Designing a nanobody against a bacterial RNase H type-1 domain-containing protein

Target sequence: MAGDPGREWLLMVDGAARGNPGEAGCGAVICNETGAVAEEVCHYLGRATNNVAEYEALLVGLEGVLRLGGRRLRIQSDSELLVRQLTGQYRVRDEKLKKLYGKAVSLLRRLDAYRIIHVPREQNRMADRLANRAIDSALKKRAPQRES

Starting nanobody, numbered sequentially along the chain: QVQLVESGGGLVQAGGSLRLSCAASGRTSSISTMGWFRQAQGKEREFVATIIKIFGMTYYTNSVKGRFTISRDDATNTVYLQMNSLKPEDTAIYYCAAPPPGVVNLRGMGEYFAYWGQGTQVTVSS

Here is the predicted structure of the unmutated complex.
């Protein structure tokens, strides 16, 4: 560990919505600095837009990273909008997204450094599965159960 | 793809002031953090100050707090370091730095900076 610069955690995030807006969920995979999966998180969001789901995934992931003690973070997302907004390249204009952005900034500023990378969807499958699992689980709870 | 050019260095008596400038050119739209480092002869390069656009915040090493102010002019892609109450210990080559695209460096950690200027000499005489 050369001067303790190699304690970079990995956070993979994805939001899913079935419709825009539609039934939505978010997922996050947290890997510690050794590459081991430290935590997986998913939440059902009710009805939301794709962009809201992407931000919610980031928020639950950041809360987890900070709780687990991560301070240097690589963030992966398949949302170009999220990536550009969180590096200061794009302005956040939507009022609902402004609130979520503000929450994300409050968590990010507790880190020592971060990098955020856009990845193709096929490179973000673990987080995608968690987001969809949250939706599927919620929808199953609303259907009548018939056991014999 | 980012070039950084420092200016404003020089010789000044203890107690005096200097203002350094760092002009950034190239693909600057992805730069959210800029910082100043300094290197005294025979010493390791050390962090001085950083300005983080996305958070609207600044961060300083303890030895310069209250004396140095980092600021940014987005219209000209220029970052400034106003240095007041200068001491002989402030004598160094001052470097402007920026991280690669997608990186935000809140604590001025040198390993997160990829682009460096040529440096400008500041000499403070006693």

All structures and effects here come from comparing computed models, and none is measured.

1. Q: How does S32T+G102L+L106N affect predicted binding?
A: It reduces it greatly, so the starting design remains the baseline. In that design, binder S32 in CDR1 grazes target T87, while G102 and L106 in CDR3 form backbone hydrogen bonds with target I116 and D112. L106 also rests against target R109 and Y114, a fit that polar asparagine may spoil. The mutant has no reliable modelled pose, so the cause is uncertain.

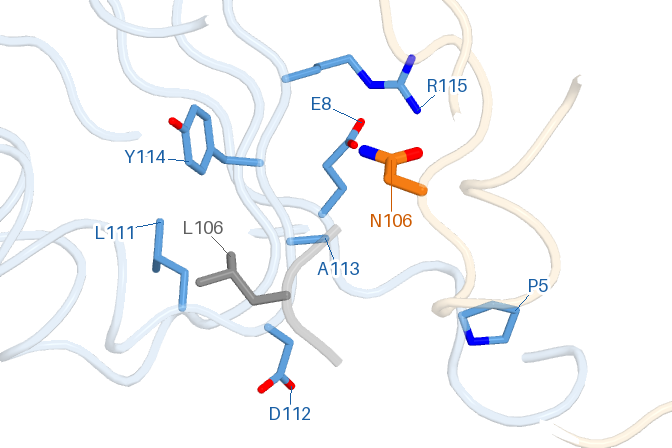
L106N laid onto the earlier design's pose near target D112 and Y114, with the old side chain gray, the new one orange and target residues blue. Here and below, any dashes link polar atoms that lie close in one sampled model; the discussion ignores those that don't recur across predictions.

2. Q: Is any binding penalty predicted from L106F+M109A?
A: Yes, a clear one. Binder F106 keeps the D112 backbone bond and reaches target L108, but alanine at CDR3 position 109 abandons methionine's contacts with target R72, D112 and A113. Binder F55 also leaves target L108 and R109, and binder Y112 loses its hydrogen bond to target E8. Shrinking position 109 is a plausible cause.

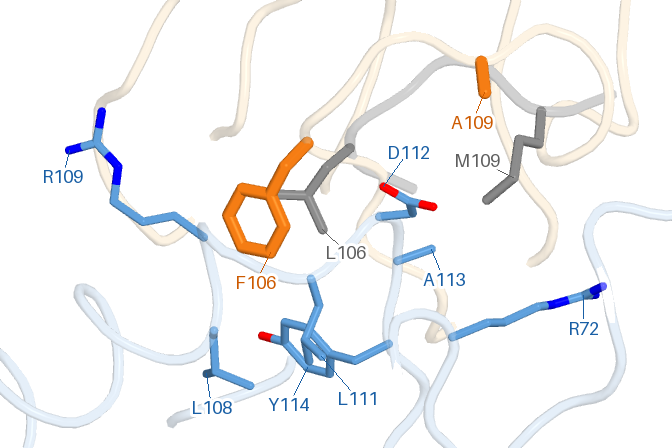
L106F+M109A beside target R72, L108, R109 and D112.

3. Q: If S30T+V103I+V104K were the only difference from the baseline, would predicted binding stay the same?
A: No, it would fall sharply, and the model finds no dependable pose. In the baseline, binder S30 touches target Q89, V103 touches target R115, and V104 lies against target Y114, bonded backbone to backbone. A long, charged lysine may disrupt this strand pairing, though it is not tested alone.

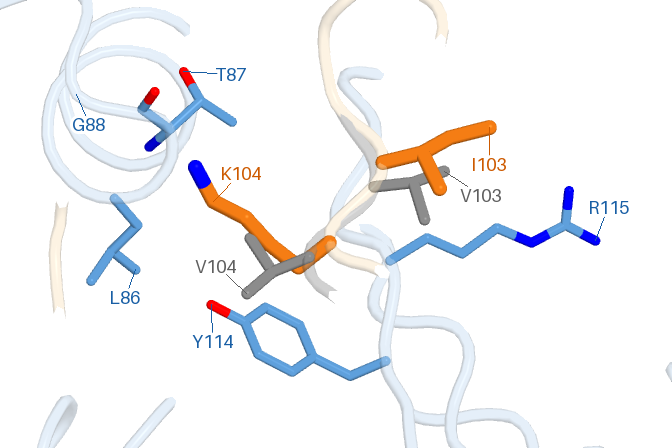
V103I+V104K near target T87, Y114 and R115.

4. Q: Is N105Y+Y112W predicted to bind more strongly or weakly than the baseline?
A: Much more weakly. Binder position 105 only skims target D112 and A113 with either residue. Tryptophan at 112 adds contact with target P5 and Y114 but gives up tyrosine's hydrogen bond to target E8, and binder S30 leaves target Q89. These shifts do not readily explain so large a drop.

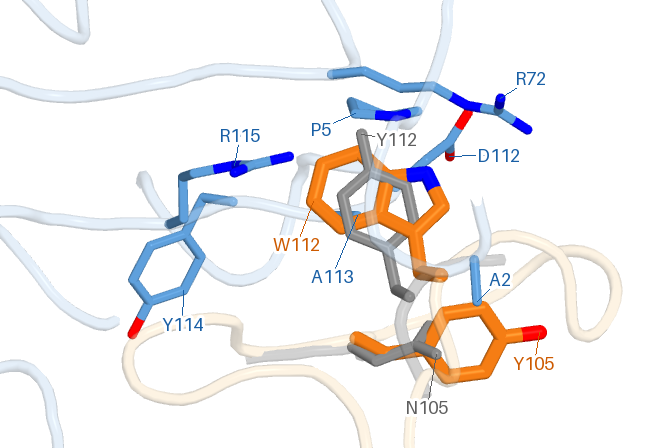
N105Y+Y112W among target P5, R72, A113 and Y114.

5. Q: Might I54L+M57S+G102Y be expected to bind more poorly?
A: Yes, poorer binding is expected. In CDR2, leucine keeps isoleucine's contacts with target L86 and Y101 but loses T87 and G88, and short serine hardly reaches target R109. Binder F55 slips off target L108. Binder Y102 keeps the backbone bond and gains target T87, which apparently cannot offset the thinner CDR2 packing.

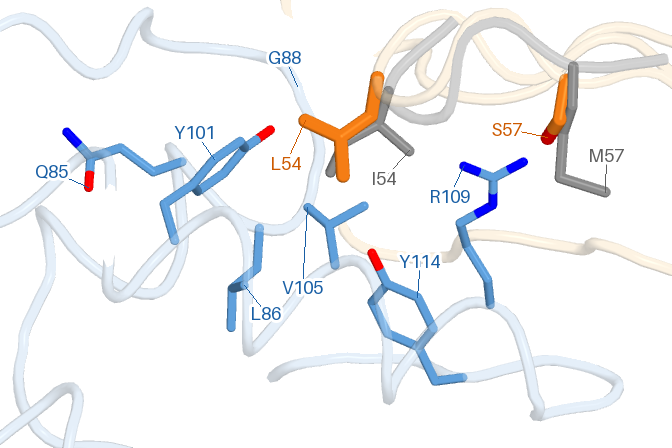
I54L+M57S near target L86, G88, Y101 and R109.

6. Q: Good or bad for predicted binding: S32F+Y112L?
A: Neither, and the baseline stands. Binder F32 makes fuller contact with target T87, while L112 loses target E8 and R72 and only brushes A113. Binder S30, I54 and F55 each shed some contact too. Gains and losses may cancel, and the E8 hydrogen bond appears dispensable here.

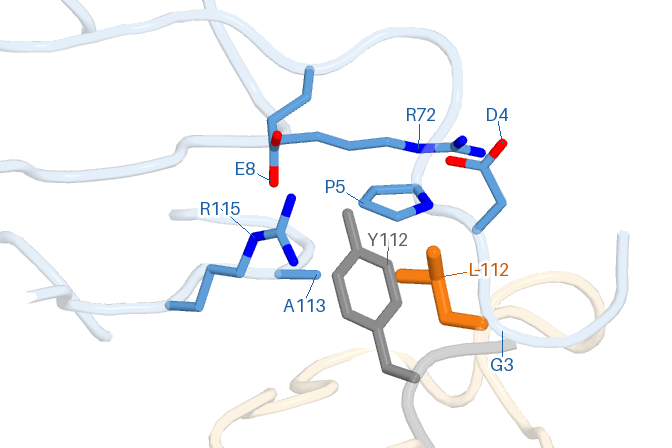
Y112L beside target E8, R72 and A113.

7. Q: What is the predicted binding consequence of K53R+R107K+M109L?
A: Enhanced binding, making this mutant the baseline. In CDR2, arginine hydrogen-bonds to the backbone of target G88, where lysine had no lasting contact. Binder K107 preserves the interactions with target D112, and L109 keeps target R72 and D112 but loses A113. Binder S30 and I54 release target Q89 and L86, respectively. The new bond may help, but no change is isolated.

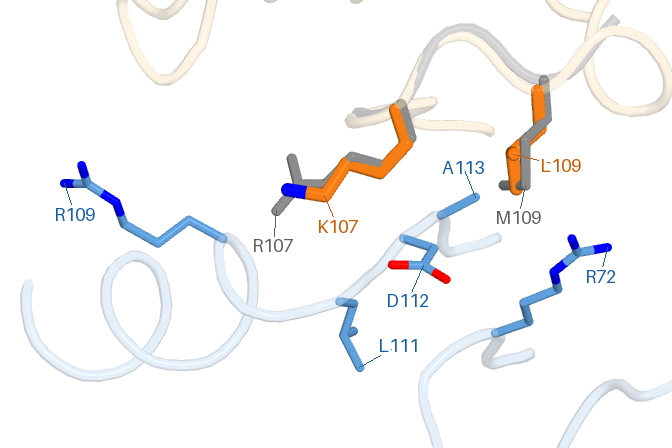
R107K+M109L against target R72, D112 and A113.

8. Q: Does R53Y+I54Q+L106N carry a predicted binding penalty?
A: Yes, a heavy one. Binder Y53 loses the bond to target G88. Binder Q54 gains hydrogen bonds to target Q85, G88 and Y101, and N106 to the backbone of target L108 and L111. However, position 106 loses target Y114, and binder F55 leaves L108, R109 and Y114 for target Y101. Polar bonds seem a poor substitute for hydrophobic packing here.

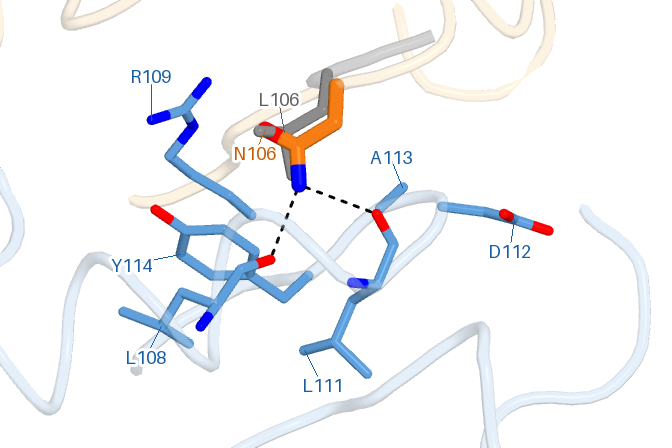
L106N near target L108, R109, L111 and Y114.

9. Q: With S32N+P99A as the only difference, would predicted binding remain the same?
A: No, it would increase, and this mutant becomes the baseline. Asparagine's amide hydrogen-bonds to the backbone of target T87, which serine only grazed. Binder S30 and I54 regain target Q89 and L86, though F55 loses target L108. Binder position 99 makes no stable contact either way, so any effect is presumably through CDR3 shape.

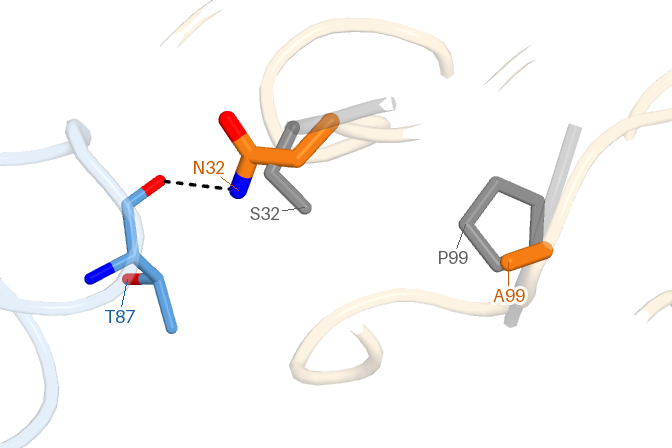
S32N+P99A with target T87.

10. Q: Is F55Y+G102D+L106F a stronger or weaker binder in the model?
A: Stronger, and all three changes enter the baseline. Binder Y55 loses target R109 but adds a hydrogen bond to target Y114. Binder D102 keeps the I116 backbone bond and forms a salt bridge with target R115. Binder F106 trades target L111 for L108, N105 settles against target A113, and S30 leaves target Q89. Since L106F also appears in the poorer mutant 2, its value may depend on accompanying changes.

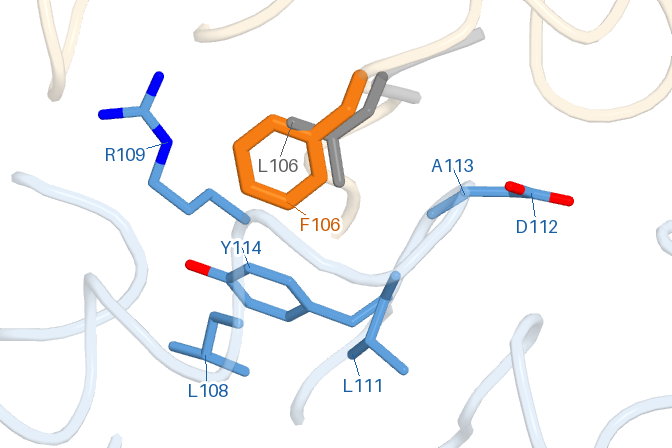
L106F among target L108, R109, D112 and Y114.

11. Q: Should P101Y+E111D be expected to bind more poorly?
A: Yes, far more poorly. Binder position 101 goes from brushing target T87 to touching Q89, and aspartate at 111 retains both the target P5 contact and the R72 salt bridge. The contacts leave the drop unexplained, although proline's rigidity may matter for CDR3.

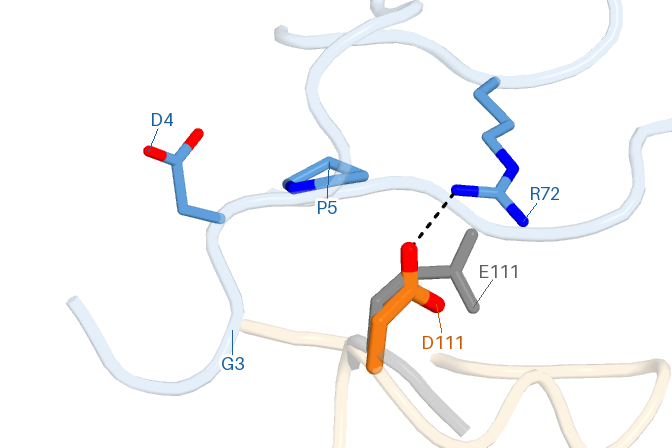
E111D beside target P5 and R72.

12. Q: Is R53L+Y55M+E111L good or bad for predicted binding?
A: Very bad. Binder R53, by now only skimming target T87 and G88, becomes a leucine with no lasting contact. Binder M55 keeps target V105 but loses Y114, and binder L111 loses target P5 and the R72 salt bridge. Binder I54 leaves target L86, while Y112 gains target R115. The combined loss of ring packing and polar bonds probably matters.

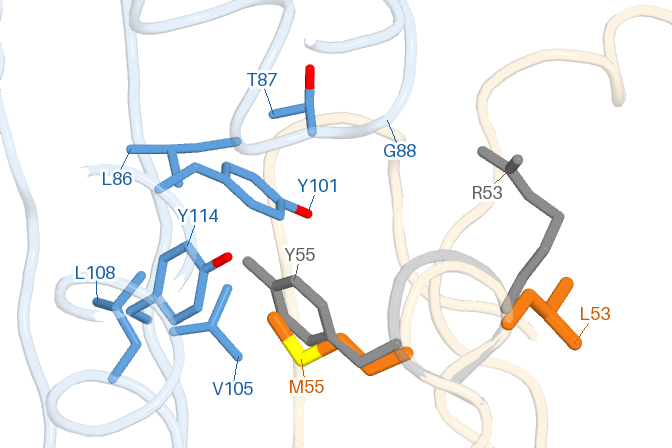
R53L+Y55M near target T87, G88, V105 and Y114.

13. Q: What does Y55F+M57Y+N105K do to predicted binding?
A: It reduces it greatly. Binder F55 loses target Y114, while Y57 touches target R109 as methionine did. Binder K105 leaves target A113 for backbone bonds with target R109, L111 and Y114. Meanwhile, binder F106 loses target L108 and R109, I54 loses target L86, and V104 gains target T87. This suggests a CDR3 rearrangement that sacrifices packing on the target helix.

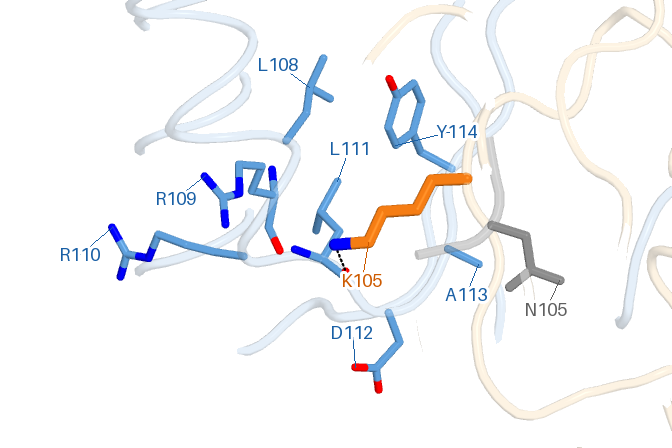
N105K near target R109, L111, A113 and Y114.

14. Q: Any predicted binding penalty from Y55V+D102M+V104I?
A: Yes, a clear penalty. Small V55 loses target Y114 and scarcely reaches V105, and uncharged M102 keeps the backbone bond but forfeits the salt bridge with target R115. Binder I104 reproduces valine's contacts and Y112 gains target R115, so positions 55 and 102 are the likelier causes.

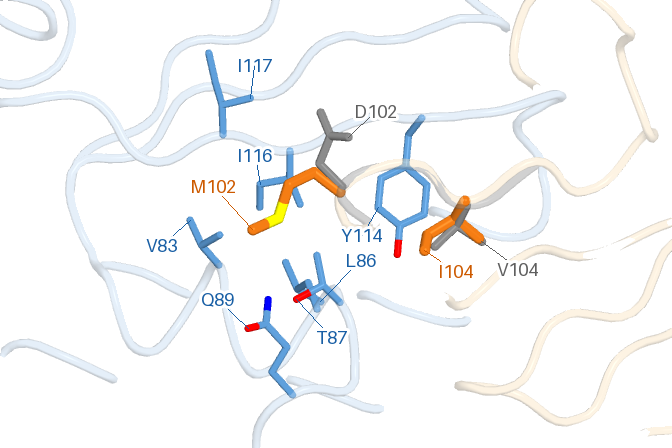
D102M+V104I near target T87, Y114 and I116.

15. Q: If only Y55L+F106M+Y112L differed from the baseline, would predicted binding hold steady?
A: No, it would decrease. Binder L55 exchanges target Y114 for R109, and M106 shifts from target L108 and R109 toward L111 and A113. Binder L112 gives up target P5, E8 and A113 for R72, while binder N105 and L109 lose A113 and R72, respectively. Mutant 6 tolerates Y112L, which hints that the rings at 55 and 106 matter more.

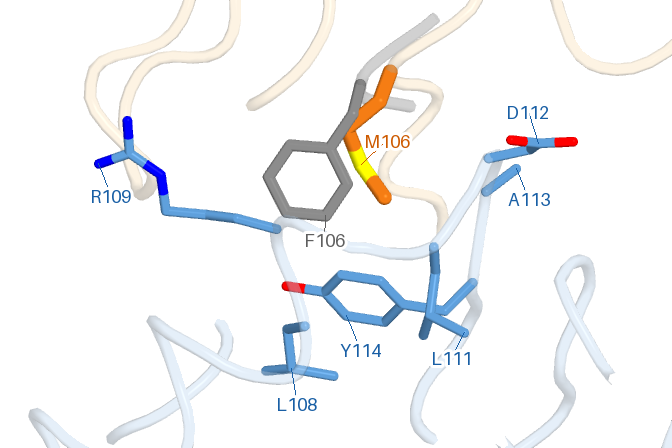
F106M among target L108, R109, A113 and Y114.

16. Q: Is S30T+E111W predicted to be a stronger or weaker binder?
A: Neither; it is about on par, and the baseline stays. Binder T30 picks up target Q89, while W111 swaps the target P5 contact and R72 salt bridge for contact with E8. The bridge therefore seems replaceable, at least alongside these new contacts.

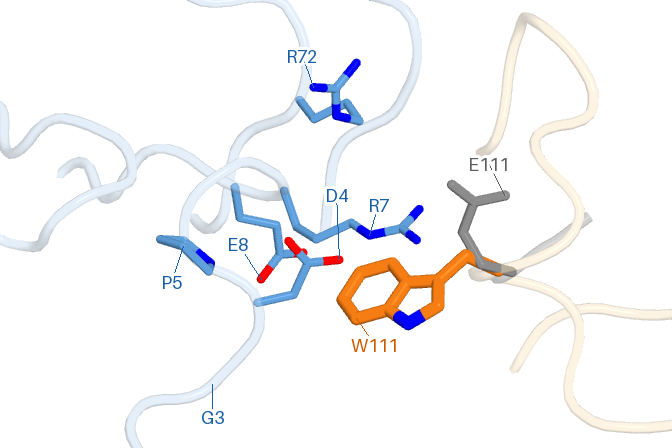
E111W near target P5, E8 and R72.

The best design is mutant 10, which carries S32N+K53R+F55Y+P99A+G102D+L106F+R107K+M109L. It has a confidently modelled interface and is predicted to bind far better than the starting nanobody.

Final sequence: QVQLVESGGGLVQAGGSLRLSCAASGRTSSINTMGWFRQAQGKEREFVATIIRIYGMTYYTNSVKGRFTISRDDATNTVYLQMNSLKPEDTAIYYCAAAPPDVVNFKGLGEYFAYWGQGTQVTVSS

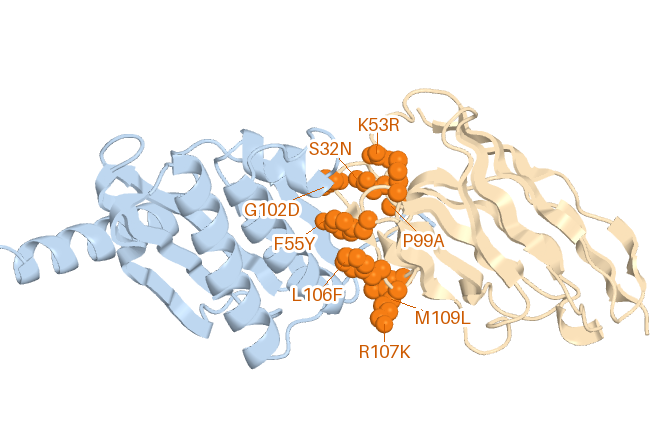
The whole final complex, with the target pale blue, the binder pale orange and side chains that differ from the start as orange spheres.

The predictions favor a CDR3 that pairs with the target's D112 to I116 stretch through the backbone of binder positions 102, 104, 106 and 107. Its preferred side chains appear to be an acid at 102 facing target R115, a branched hydrophobe at 104, a large hydrophobe at 106 against target L108, R109 and Y114, and leucine or methionine at 109 beside target R72. Around that core, they favor isoleucine at 54 against target L86 to G88, tyrosine at 55 against target V105 and Y114, methionine at 57 on target R109, and asparagine at 32 bonding to the target T87 backbone. Binder positions 111 and 112 seem more tolerant.

The models disfavor mutants that put polar residues at 104 or 106, enlarge 105, shrink 57 or 109, or remove the ring at 55 or the proline at 101. Because every mutant combines changes, each of these preferences is an inference.